User: How does a binder cover a site where hydrophobic strand residues lie beside loops full of acidic side chains? The target is Immunity protein 10 from Pseudomonas, and the binder is a 69-residue minibinder.

Target: MQLTSALIFANPADDEEDNLATLGSNSTKGELFIMSRYPDENEIDLLLDEEGDTLRDIKVTLGATRLLIETAPGATDLFGGDDVLEISLENALGDLDEVEQALKVILKDIGTFVSER

Starting binder: SEEKQAILKKLYKLEHIAKIFRRNIAESENEEEKEQSKKFLAGLKVYASMLFAMLGDDEPAELKRRILN

Backbone model:
């Protein structure tokens, strides 16, 4: 599945909201994607539009122009039958340094973060 | 039940995310960021409404007001 982000936001630890780590993307077509985790949980919550799933052992790659979310085969139905979600960042508003910080928190101990930046 | 407890955990997390978006709407100096945060919040409310419906009579009224209103 491929999305083109218009806005990407991140919060590595919201101290008013129990250190919740969040990453979100709103696409140019209005598709909403959110990843979230409390740092002491052992799973990651994913939301894509009106559907949600809870996963672990995902791999997320952050590059200068894309964000890639990879799951084990068949681990989720969230990506329309694919096991990969690619989000283009070329024209997105957002702070990629904060995105990277949030992903490190979200994936710590339960997933894999790769930076291509 | 375990099923309803899992739904409640998701709803509390959605409340925290909603508060982040509401703060961005109130405080951001970037009008496009504010508009996109409003879209994030609207979509989040749709998903939360579906989760509240799954709780039925067990839905917490105060949490529902804080997320949807």
């Amino acid at each position: 599945m491929q999305l083109t982000s218009a806005l990407i936001f991140a919060n590595p630890a919201d101290d008013e909201e129990d250190n919740l780590a969040t990453l979100g993307s709103n696409s140019t077509k209005g598709e909403l994607f959110i990843m979230s985790r409390y740092p002491d949980e052992n799973e990651i919550d994913l939301l894509l539009d009106e559907e949600g799933d809870t996963l672990r052992d995902i791999k997320v790659t952050l590059g200068a122009t894309r964000l890639l979310i990879e799951t084990a085969p068949g681990a989720t139905d969230l990506f329309g039958g694919d096991d990969v979600l690619e989000i283009s960042l070329e024209n997105a508003l957002g702070d990629l340094d904060e995105v990277e910080q949030a992903l490190k928190v979200i994936l710590k101990d339960i997933g894999t973060f790769v930076s291509e930046r | 039940s375990e099923e309803k407890q899992a739904i409640l955990k998701k709803l509390y997390k959605l409340e925290h995310i909603a508060k982040i978006f509401r703060r961005n709407i109130a405080e951001s100096e970037n009008e496009e960021e504010k508009e996109q945060s409003k879209k994030f919040l609207a979509g989040l409310k749709v998903y939360a409404s579906m989760l509240f419906a799954m709780l039925g009579d067990d839905e917490p009224a105060e949490l529902k007001r804080r997320i949807l209103n």

Expert: It has to bury nonpolar surface while leaving the acids with water or polar partners. This binder meets the site with two helices. All structures and binding effects here are computed predictions, not measurements.

User: What's the binding outcome of the binder swap R23->E?

Expert: No meaningful shift is predicted. On helix 1, R23 forms salt bridges with target D14 and E16, while glutamate finds no lasting partner. Nearby contacts rearrange, perhaps compensating. The start remains the working design.

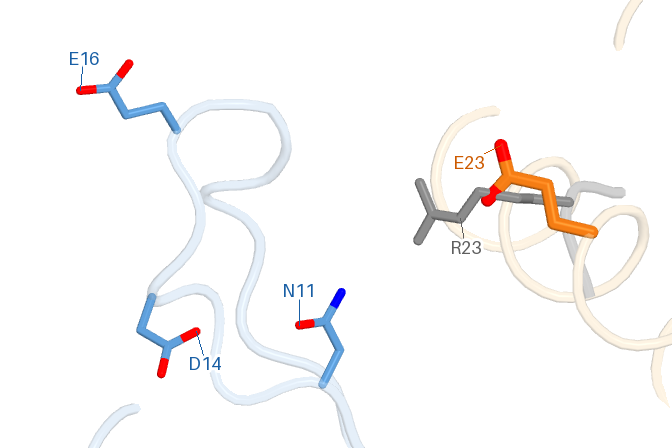
R23->E, with the old side chain gray, the new one orange, and target N11, D14 and E16 blue. Each close-up shows one of several predicted models, with close polar atoms joined by dashes; a bond that most other predictions lack is treated as absent in the text.

User: Is K13->R an improvement or a regression?

Expert: A predicted improvement, and it becomes the working design. This helix 1 arginine keeps lysine's packing against target Y38 and D45 and its salt bridges to E41 and D45. It adds a hydrogen bond to target S36, and binder K10 now pairs with target D45. The broad guanidinium group probably reaches more partners at once.

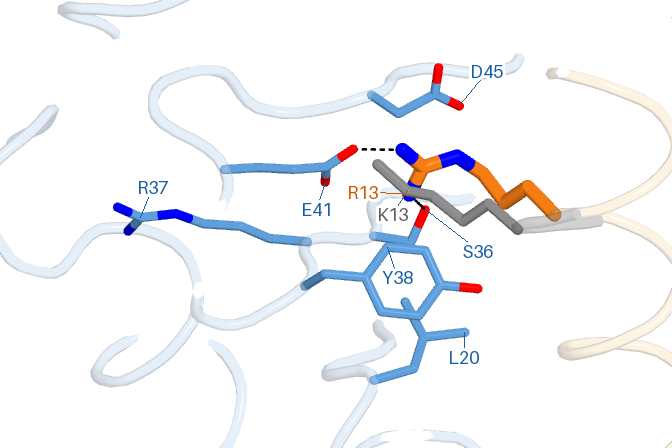
K13->R among target S36, Y38, E41 and D45.

User: Does G43->S bind more tightly than the working design?

Expert: No, just as tightly in the prediction. Serine on helix 2 rests against target L32, which glycine only grazes, but the extra contact apparently adds little. Glycine stays.

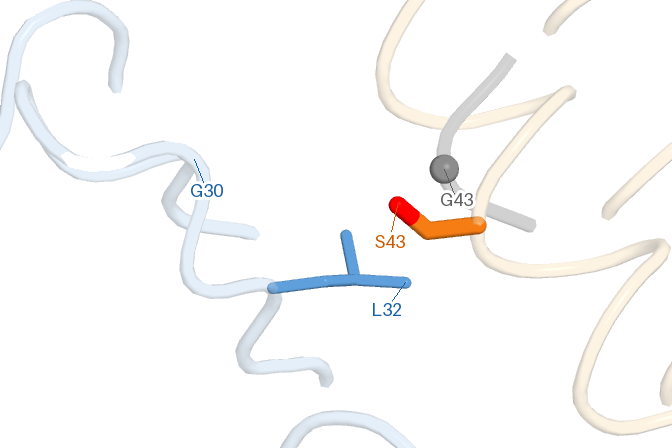
G43->S beside target G30 and L32.

User: What's the outcome of K39->V?

Expert: No real change in computed binding, so lysine stays. This helix 2 position trades target L7 for N26, while binder R13 loses its salt bridge to target D45 and gains a hydrogen bond to the S36 backbone. The exchanges may cancel.

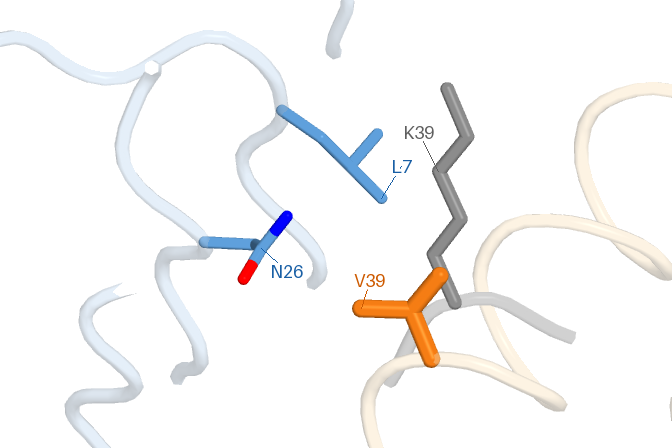
K39->V with target L7 and N26.

User: Is K10->R better or worse for binding?

Expert: Neither; it is modelled on par and isn't kept. Either helix 1 residue pairs with target D45. Arginine also touches target G52, while binder F40 loses contact with target L7.

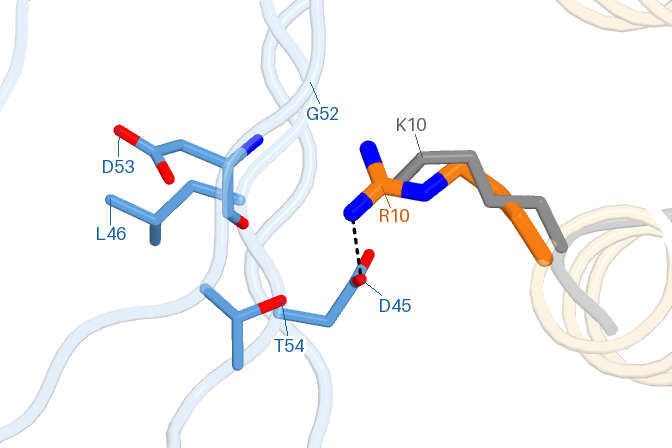
K10->R near target D45 and G52.

User: Does I17->W tighten binding?

Expert: No, predicted binding is far weaker. Isoleucine on helix 1 sits against target I34, whereas the tryptophan design cannot be placed reliably. The ring may be too bulky, though no dependable contacts confirm that. Isoleucine stays.

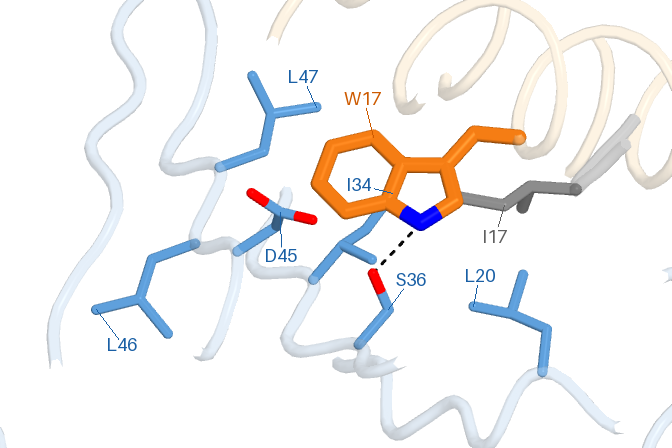
I17->W with target L20, I34 and L47.

User: What comes of K19->N?

Expert: An improvement in predicted binding, which is carried forward. Both residues lie against target E17 from helix 1. Elsewhere, binder H16 gains a hydrogen bond to target D18, and binder F40 reaches target I34. The shorter side chain may help the surrounding interface settle.

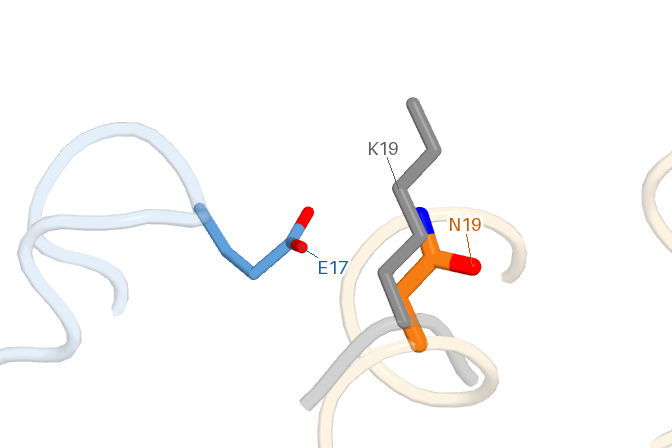
K19->N beside target E17.

User: Is M50->N a gain or a loss?

Expert: Neither, by prediction. Methionine on helix 2 only brushes target E50, while asparagine hydrogen-bonds to it. That bond may merely replace one with water. Methionine stays.

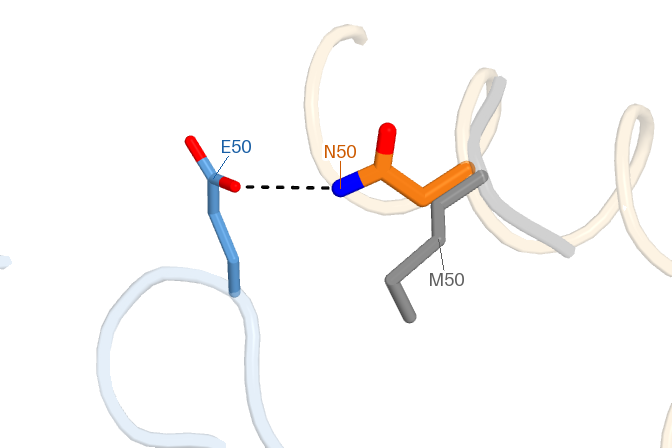
M50->N beside target E50.

User: Does the F21->V design bind more tightly?

Expert: Yes, it is predicted to bind far more tightly, and it becomes the working design. Valine keeps this helix 1 position's contact with target F9. Binder I17 gains target T22, while binder V46 leaves target E50. Plausibly the phenylalanine ring crowds the interface, and a smaller hydrophobic residue lets the helix seat better.

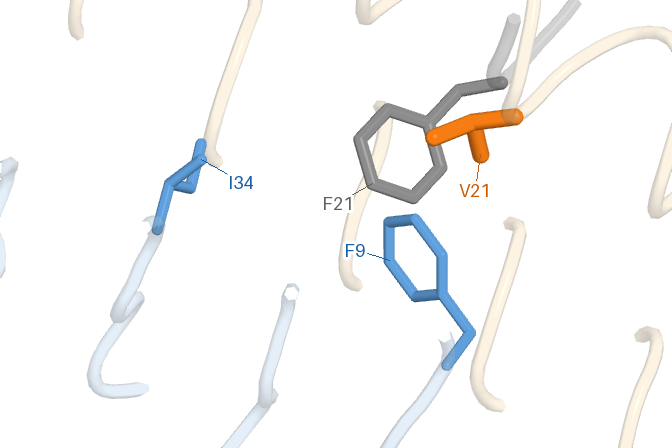
F21->V with target F9 and I34.

User: What does Q36->L do to binding?

Expert: No meaningful shift is expected, so glutamine stays. Both helix 2 residues cover target A6 and L7, and a hydrogen bond to target N26 persists, now through backbone. The side-chain amide seems dispensable.

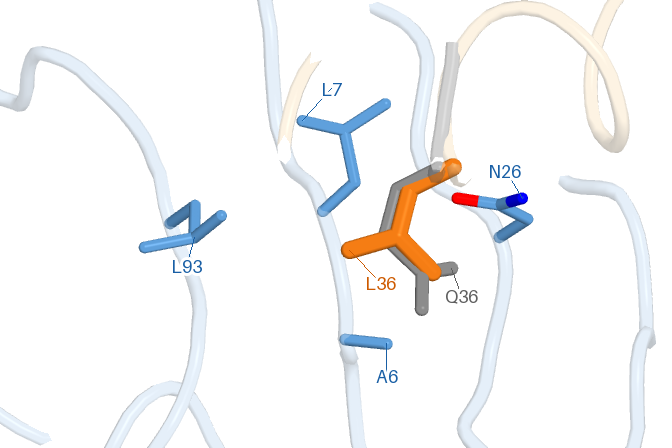
Q36->L among target A6, L7 and N26.

User: Is F40->D an improvement or a regression?

Expert: A large predicted regression, so phenylalanine stays. From helix 2, its ring spans target F9, G24, S25, N26, L32 and I34. With aspartate, no trustworthy bound arrangement emerges. Losing the ring and pushing a charge onto this largely nonpolar patch are probably both costly.

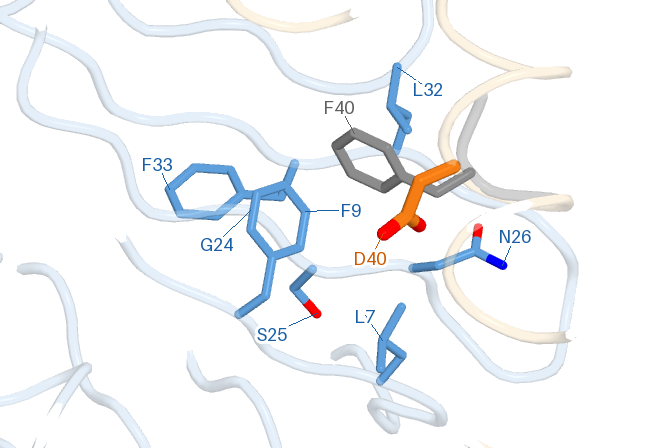
F40->D laid onto the earlier design's pose, with target F9, G24, N26 and L32.

User: Does L44->W give a tighter hold?

Expert: No, a much looser one is predicted, and leucine stays. Both helix 2 residues only skim target L32 and I34, but with tryptophan, binder I17 loses target L20 and T22. The added bulk may disturb how helix 1 sits.

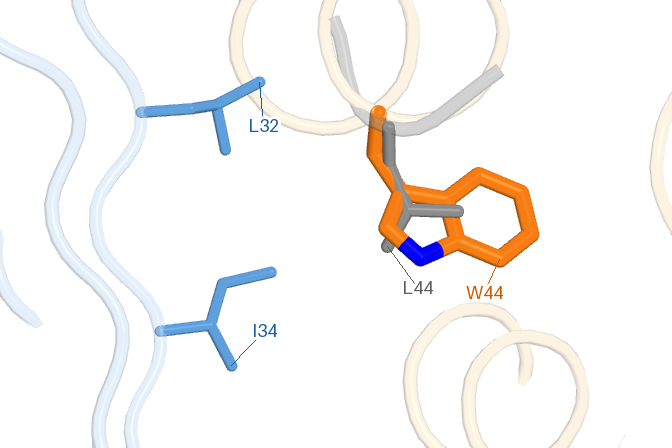
L44->W near target L32 and I34.

User: What's the binding outcome of R13->N?

Expert: A large computed reduction, so arginine stays. Asparagine hydrogen-bonds to target S36 and D45, but gives up both salt bridges and the packing against target Y38 and D45. Hydrogen bonds alone appear insufficient here.

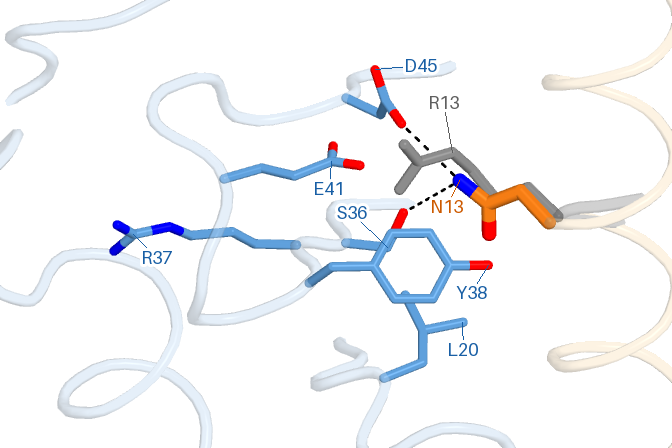
R13->N among target S36, Y38, E41 and D45.

User: Is E33->F a step up or down?

Expert: Neither; predicted binding is level, and glutamate stays. It hardly reaches target L7 and L93 from helix 2. Phenylalanine does lean on L7, but that contact may be too peripheral to matter.

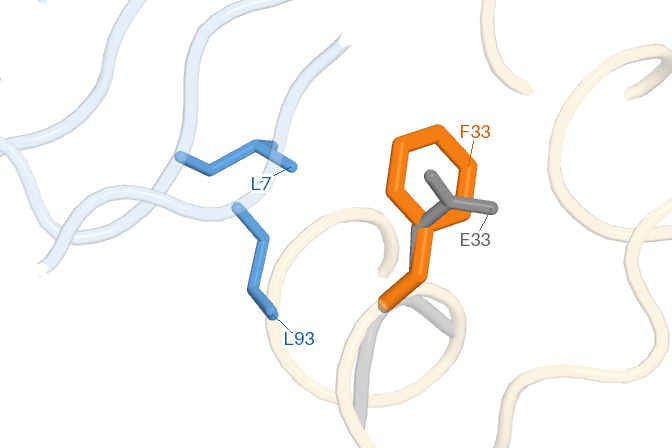
E33->F near target L7 and L93.

User: Does M50->R bind more tightly?

Expert: No, about as tightly, as modelled, so it isn't kept. Methionine lies against target E50 in the working design, and arginine adds a salt bridge there. As with asparagine, competition from water may cancel the polar gain.

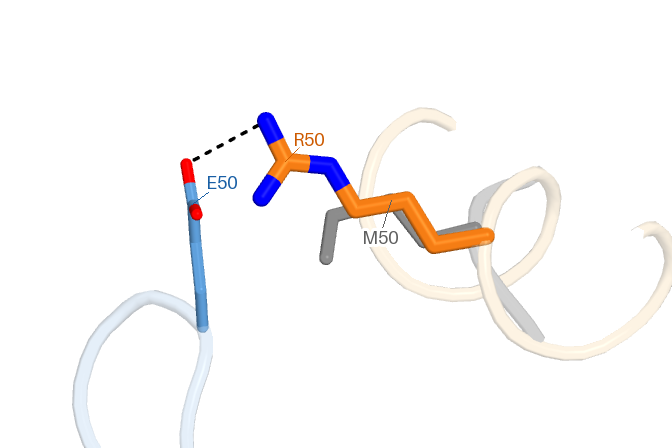
M50->R beside target E50.

User: How does H16->R affect binding?

Expert: No appreciable change is predicted. On helix 1, histidine hydrogen-bonds to target E17 and D18 and contacts Y38. Arginine makes salt bridges to the same acids, keeps Y38 and adds target L20. Either seems to satisfy this loop, and histidine stays.

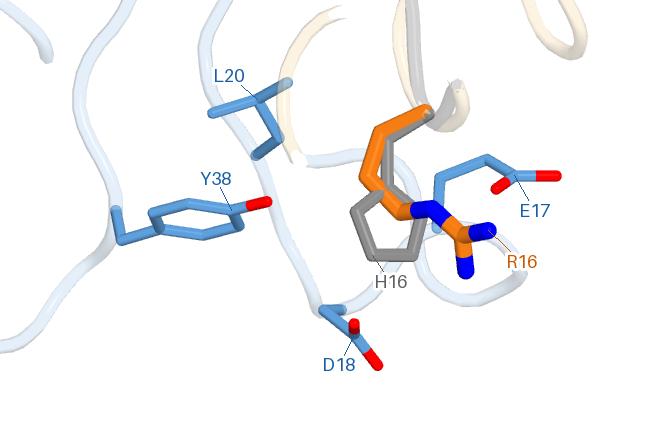
H16->R with target E17, D18, L20 and Y38.

User: Is R13->I an improvement or a regression?

Expert: A predicted regression, so arginine stays. Isoleucine retains the packing against target Y38 and D45 but loses the salt bridges and hydrogen bond. The drop is milder than with asparagine, suggesting that packing matters here alongside charge.

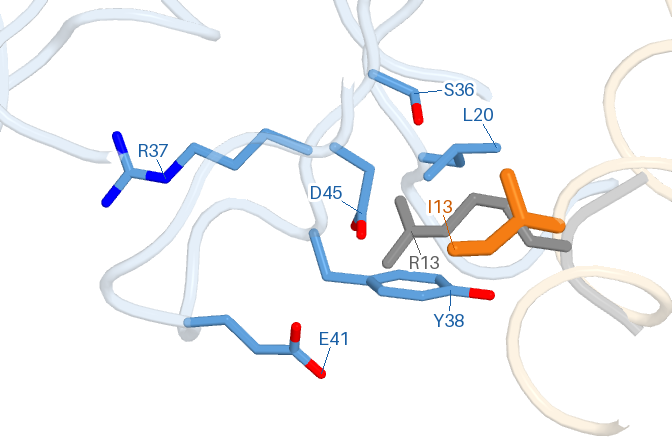
R13->I among target S36, Y38, E41 and D45.

User: Does E31->P tighten binding?

Expert: No, computed binding is about the same. Neither residue keeps a contact with the target from this helix 2 position, which probably explains the tolerance. Glutamate stays.

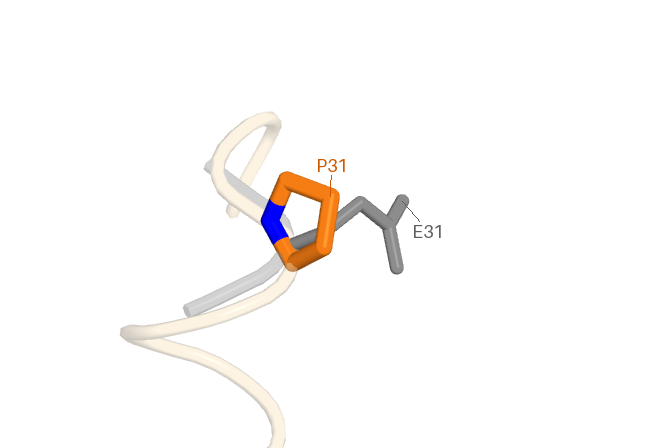
E31->P, with no target residue close enough to draw.

User: Which design ranks best overall?

Expert: The one carrying K13->R, K19->N and F21->V. It is predicted to bind far better than the start, with a confidently modelled interface.

Final binder: SEEKQAILKKLYRLEHIANIVRRNIAESENEEEKEQSKKFLAGLKVYASMLFAMLGDDEPAELKRRILN

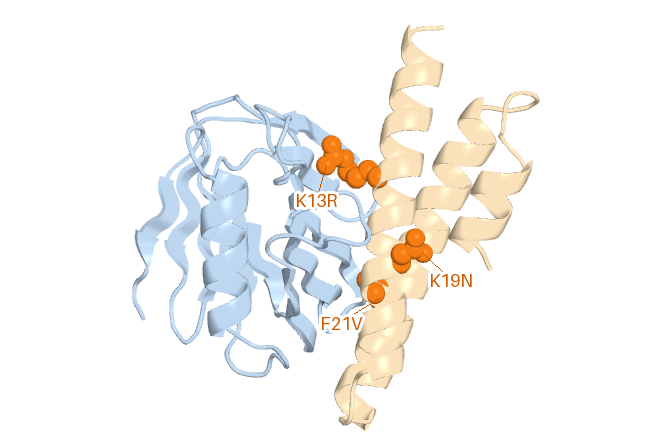
The final complex, with the target pale blue, the binder pale orange and side chains that differ from the start as orange spheres.

User: What does this target want from a binder?

Expert: The predictions favor a hydrophobic center of carefully matched size: aromatic F40 over the target's strands, I17 against target L20, T22 and I34, and a compact V21 against target F9. Beside that center, they favor a long, positive side chain at binder position 13, with arginine best combining packing, hydrogen bonding and salt bridges. Facing the acidic loop around target E17, they prefer asparagine to lysine at binder position 19 and accept histidine or arginine at 16.

They disfavor bulky rings at binder positions 17, 21 and 44, aspartate at 40, and shorter neutral residues at 13. Extra contacts from binder positions 33, 43 and 50 bring no clear predicted gain, and even the salt bridges from binder R23 appear dispensable.